The target was a bacterial polyketide cyclase.

Target sequence: MNTRELTKAVIDGIMAGKILETFDRYYADEVVMSENGVNPRVGKATNRTYEEQFVNNVQFHGATVGRVLVDGDHSAVEWTFDLTPRGGSRVTQRQVAVQTWKNGKIVREDFYHG

Starting binder: SEEELERKIEEVLKLAKELFSEENYKEFKKLLEEVKALESEGFAEVVEVALSFLKAAKKGKYKPTEGTAFFLIFFLRLAKKSKEEEKRRQ

In silico complex, binder last:
């Protein structure tokens, strides 16, 4: 699968609410993930613990996708997430997720949001 | 009760200081204080969520523990955003 096809597969999995399955399938063991350029989360095990807790404590109502850009081994996806965290109210989170792909797996993902 | 809530907040901060990196503890504490300062409904449940996960992490359930730190920071940022939006509508 090329980078565009892989990016679409990740988008489809997330939009279907298959957060853990999508993470397990498409993210590398050495993946690094960060929010707004700080506090990188290193490794699949640490990031999977993060994703498990998200699934268990944030109600996922759905997602929509804006622009999808692919250039070489890099992709960028505009997301709008519709979420309710435990103890909070429903919130809309808009972000851009930028991926670097290697051997069919995401090795780096950076989220940018307000 | 307010006394029970304050005790739980103290326990949350003690566990987070014990279990998280210094950098993640500082961010977690800052965010918790900011959400508390909003004086919104549901803050007690936010504290219960944090306490539940910190207790489980201390027992070794969520390894690596740093994943719990990153999630709780995200969770508090989302809670803060939600509560700030509610206040603007008032």

Every structure and binding outcome here was predicted by modeling, not measured.

The first variant made the replacement F74D in helix 4 of the binder, where phenylalanine had rested against target Y50 and F54. Taken on its own, F74D was predicted to disfavor binding strongly. The variant could not be placed reliably on the target, perhaps because a charge had displaced a ring from an aromatic patch. The starting binder remained the template, the best design so far and the basis for the next variant.

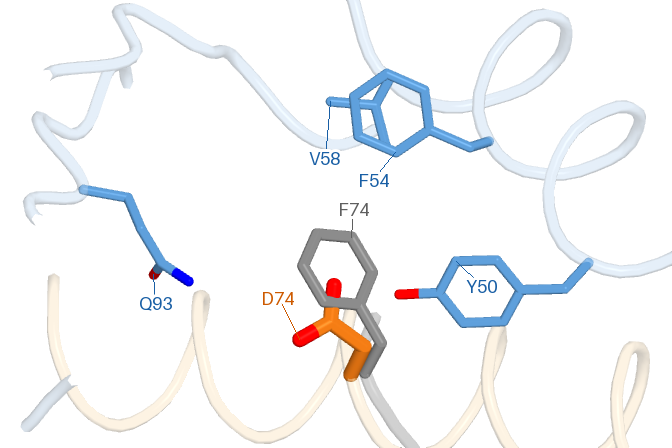
F74D laid onto the template's pose, with the old side chain gray, the new one orange and target Y50, F54, V58 and Q93 blue. In every panel, a dashed line is a polar contact in that particular model; the discussion ignores those that don't recur across predictions.

E86L, farther along helix 4, replaced a glutamate that lay against target S89 and hydrogen-bonded to it. With E86L, predicted binding held about steady. Leucine only grazed S89, while binder L78 picked up target V58. The lost bond seemed to matter little, and the template was unchanged.

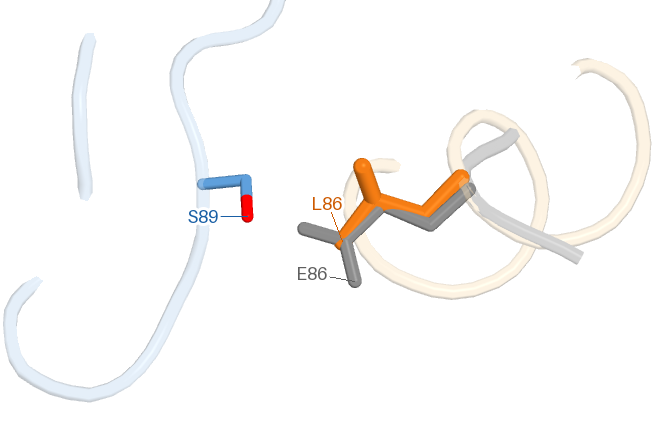
E86L beside target S89.

P64S changed the binder loop before helix 4, where proline had touched A45 and T46 on a target helix. The binder bearing P64S was predicted to stick better than the template. Serine stayed against T46 and added a hydrogen bond to it, a plausible source of the gain. Binder Y62, L78 and S82 also gained packing, although bonds from binder K63 to target T49 and from binder K81 to target T92 were lost. This variant became the template.

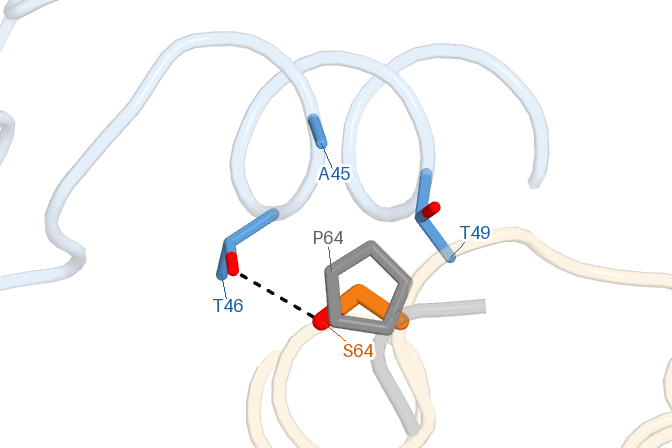
P64S with target A45, T46 and T49.

E23K reversed a charge in binder helix 2, where glutamate had only brushed target N39. Following E23K, modeled binding was essentially unaltered. Lysine formed a hydrogen bond to N39, but a bond at the rim competes with water and probably added little. The replacement was not kept.

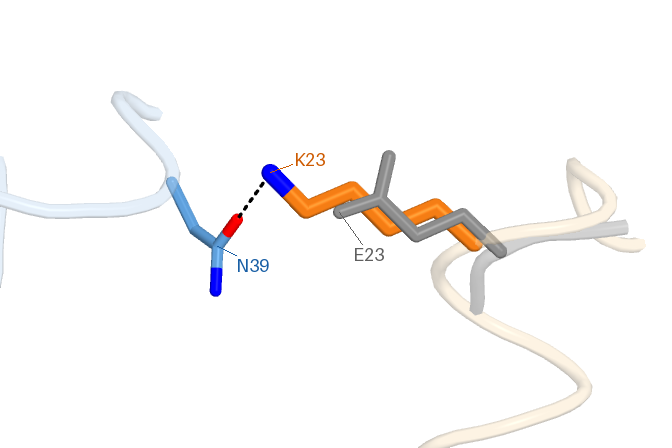
E23K near target N39.

The next variant combined V46N in helix 3 with S82L in helix 4. The valine had touched target G87, while the serine had nestled against target P85, S89 and V91 and bonded to the S89 backbone. Checked in silico, the pair looked like a large downgrade, and no dependable bound arrangement emerged. Leucine is bulkier than serine and cannot make its side-chain bond, and asparagine is more polar than valine, so either could have spoiled the fit along this target loop. Both were dropped.

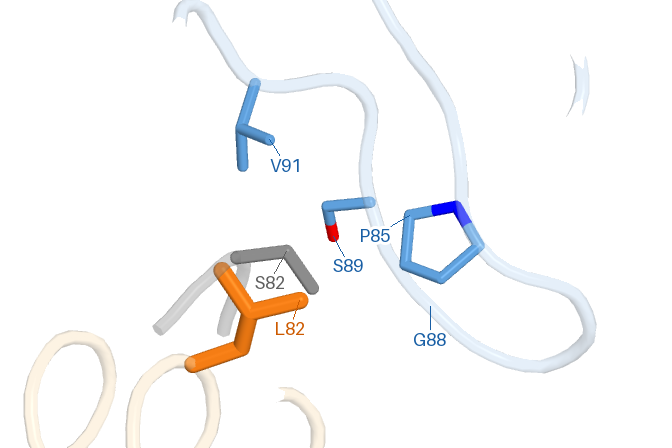
S82L among target P85, G88, S89 and V91.

S64D and K81R replaced the loop serine bonded to target T46 and a helix 4 lysine lying on target V91. The model suggested that together they hindered recognition of the target. Aspartate still touched T46 but lost the hydrogen bond. Arginine kept V91 and bonded to target Q93 and the backbone of target G114. The loss at the loop may have outweighed these new bonds, though the two effects were not separated. The template stood.

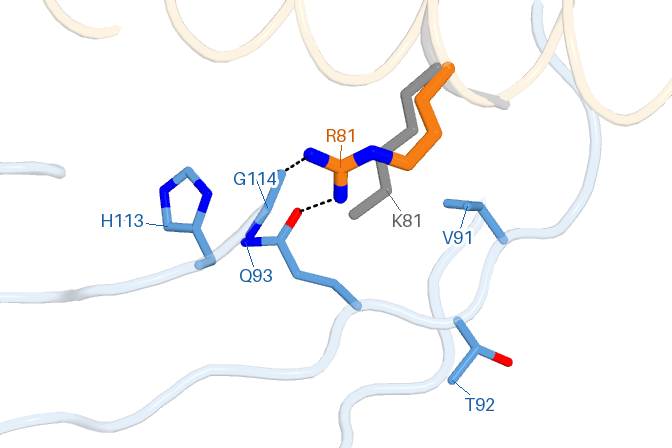
K81R with target V91, T92, Q93, H113 and G114.

K83Y, in helix 4, replaced a lysine that touched target G88 and S89 and hydrogen-bonded to the latter. On its own, K83Y appeared to favor binding in the model. Tyrosine lay over target G87 and G88 and bonded to the G87 backbone. Glycines leave the main chain exposed, which probably suited a flat ring with a polar tip. Nearby, binder K81 and S82 gained bonds to target T92 and S89, respectively, though S82 lost some packing. K83Y joined P64S in the template.

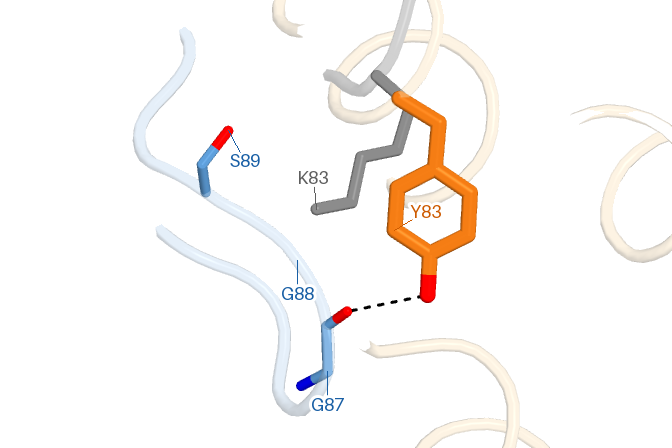
K83Y beside target G87, G88 and S89.

G67E added a side chain in helix 4 where glycine had made only faint contact with target T46, T49, Y50 and Q53. With G67E, predicted binding weakened sharply. The binder took up a different pose, with the glutamate against target L69. The original pose likely left no room for a long, charged group so close to the target helix. Glycine was retained.

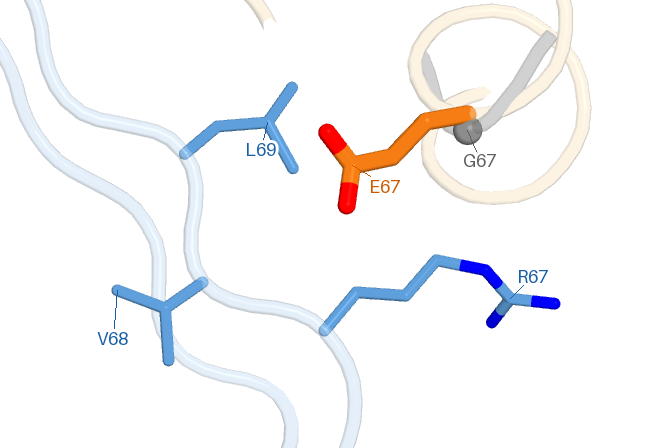
G67E, with the template laid onto the variant's pose, near target R67, V68 and L69.

Y83F removed the hydroxyl from the binder tyrosine that covered target G87 and G88 and bonded to the G87 backbone. The binder bearing Y83F was expected to stick less well than the template. Phenylalanine still covered both glycines, but the bond was gone, as were bonds from binder E45 to target G87 and from binder S82 to target S89. A ring alone was apparently not enough, and tyrosine stayed.

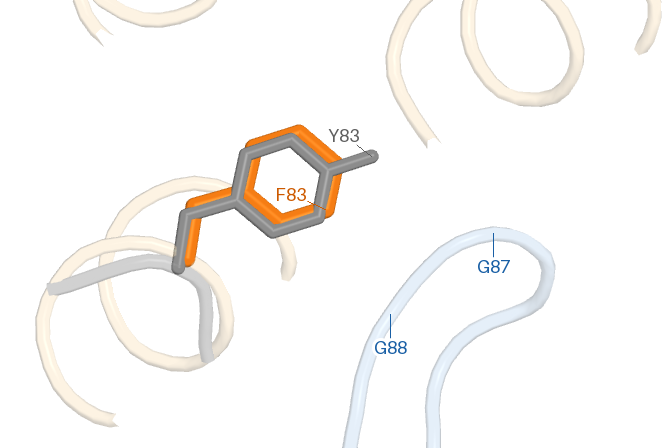
Y83F over target G87 and G88.

K63R exchanged one positive residue for another in the binder loop, where lysine had just reached target T49. Following K63R, computed binding was much the same. Arginine merely skimmed target A45 and T49, so presumably neither side chain contributed much. The template was left alone.

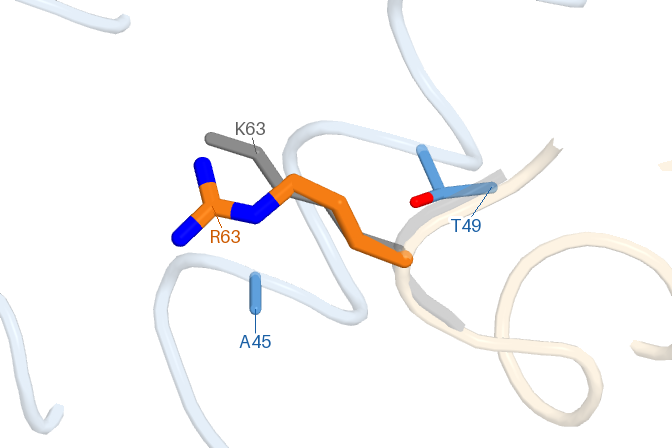
K63R near target A45 and T49.

E86T shortened the helix 4 glutamate that touched and bonded to target S89. In silico, it looked like a wash and was not adopted. Threonine kept the hydrogen bond but not the packing. Together with E86L, this suggested a tolerant position where the negative charge was dispensable.

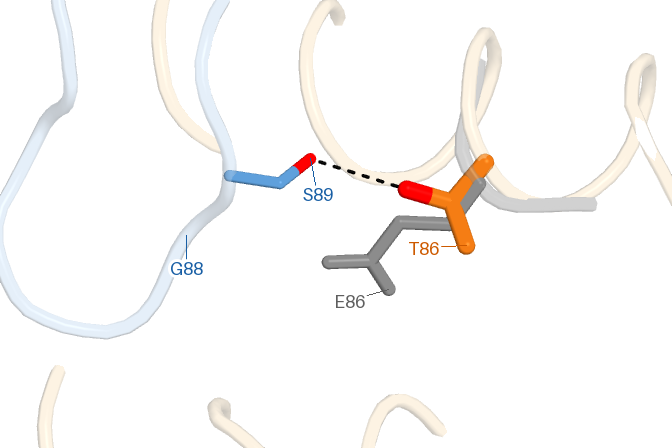
E86T with target G88 and S89.

Y83T put a small hydroxyl-bearing residue in place of the binder tyrosine lying across target G87 and G88. The model suggested that Y83T hindered recognition. Threonine made no lasting contact with the target, probably because it was too short, and neighboring binder K81 and S82 lost hydrogen bonds. Read alongside Y83F, this implied that both the ring's reach and its hydroxyl mattered. The template kept Y83.

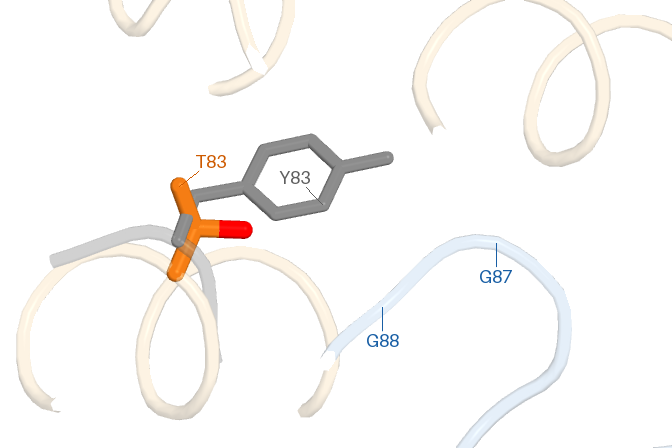
Y83T beside target G87 and G88.

Another variant paired F53N in helix 3 with F74D in helix 4. Binder F53 had leaned on target Q53 and N57, and binder F74 on target Y50 and F54. Taken together, the replacements were predicted to favor binding strongly. The asparagine hydrogen-bonded to target Q53. The aspartate formed a salt bridge with target R41 and both touched and bonded to Y50, despite the like charge of target E35 nearby. Matching polar side chains to polar partners may explain the gain. Yet F74D alone had fared far worse in the starting binder, so its effect seemed to depend on the surrounding sequence in a way the contacts did not explain. Both replacements entered the template.

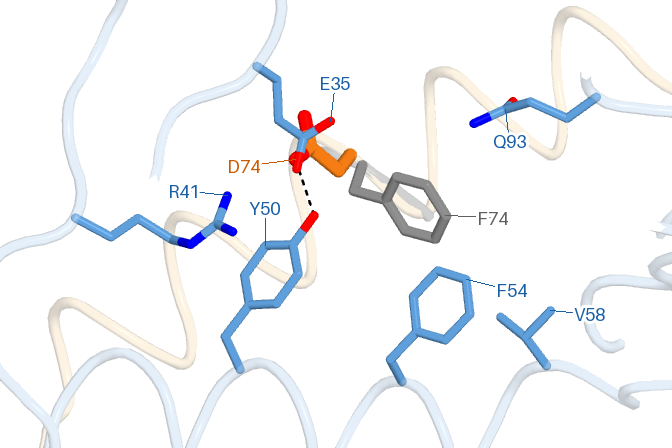
F74D among target E35, R41, Y50, F54, V58 and Q93.

D74F and K81R, both in helix 4, replaced the aspartate engaged with target R41 and Y50 and the lysine on target V91. With this pair, predicted binding held roughly steady. Phenylalanine gave up the salt bridge and settled against target Y50 and F54, arginine bonded to the backbone of target T92, and binder N53 traded its bond to target Q53 for packing. Aromatic and polar contacts may have been comparable options at position 74. That hinted at F53N as the source of the previous gain, but the accompanying K81R left this uncertain. The template kept D74 and K81.

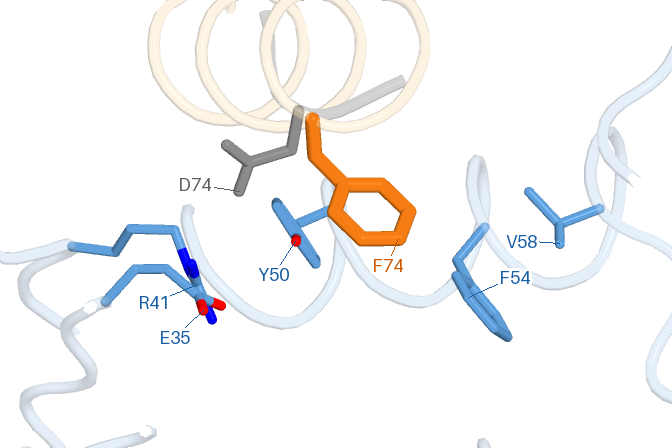
D74F with target E35, R41, Y50, F54 and V58.

F70S removed a helix 4 ring that spanned target N39, R41, T46 and Y50. The binder bearing F70S was predicted to stick about as well as the template. Serine touched only R41 and Y50, while binder E66 came against T46, possibly making up some of the loss. The ring's broad footprint had apparently overstated its importance. F70S was not carried forward.

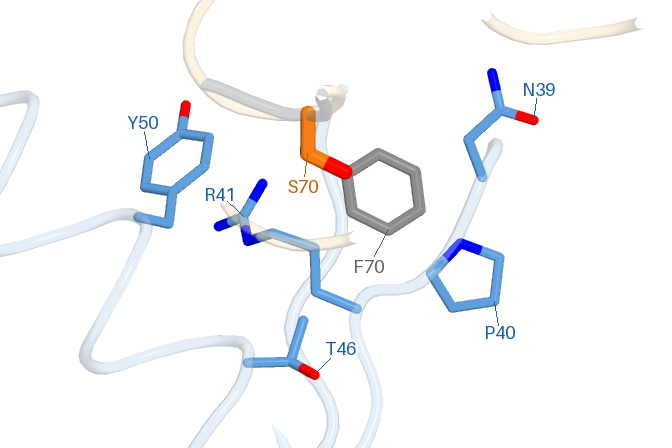
F70S near target N39, P40, R41, T46 and Y50.

E45A and V49M both lay in helix 3. The glutamate had touched target R86 and G87 and formed a salt bridge with R86, and the valine had contacted target N57 and R86. Following the two replacements, modeled binding was largely unaltered. Alanine scarcely reached G87, while methionine kept the valine's partners. Either the salt bridge was worth little or the longer methionine offset its loss. Neither replacement was kept.

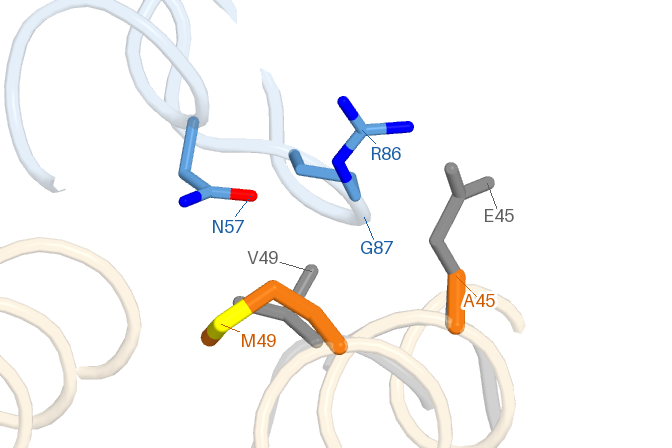
V49M and E45A with target N57, R86 and G87.

The best design overall carried F53N, P64S, F74D and K83Y. It was predicted to bind far better than the starting binder, with a confidently modeled interface.

Final binder: SEEELERKIEEVLKLAKELFSEENYKEFKKLLEEVKALESEGFAEVVEVALSNLKAAKKGKYKSTEGTAFFLIDFLRLAKKSYEEEKRRQ

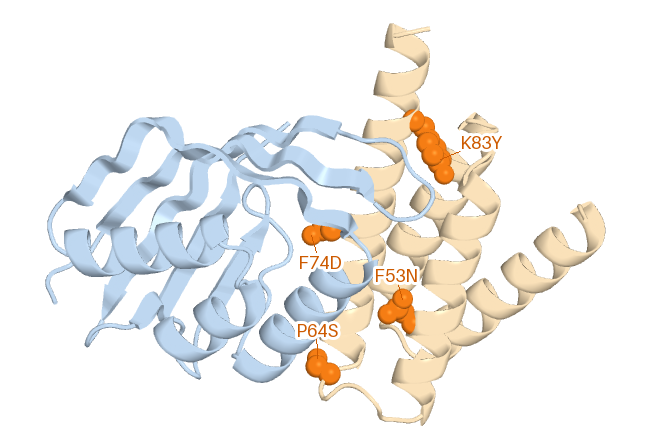
The whole final complex, with the target pale blue, the binder pale orange and side chains that differ from the start as orange spheres.

The predictions favored a binder that engaged both the target helix from A45 to N57 and the target loop around G87. Binder F71, F75 and L78 supplied a nonpolar center against target Y50, F54, V58, P85 and V91, though they were never varied. Around it, the preferred binder residues were a serine at 64 that bonded to target T46 and a tyrosine at 83 that offered the target glycines both a ring and a hydroxyl. Asparagine at 53 was favored together with aspartate at 74, and phenylalanine at 74 did about as well alongside N53 and R81. Binder positions 23, 63, 70 and 86 tolerated the replacements tried, as did 45 and 49 as a pair. The predictions argued against glutamate in place of binder G67, phenylalanine or threonine at 83, F74D alone in the starting sequence, and the pairs V46N with S82L and S64D with K81R.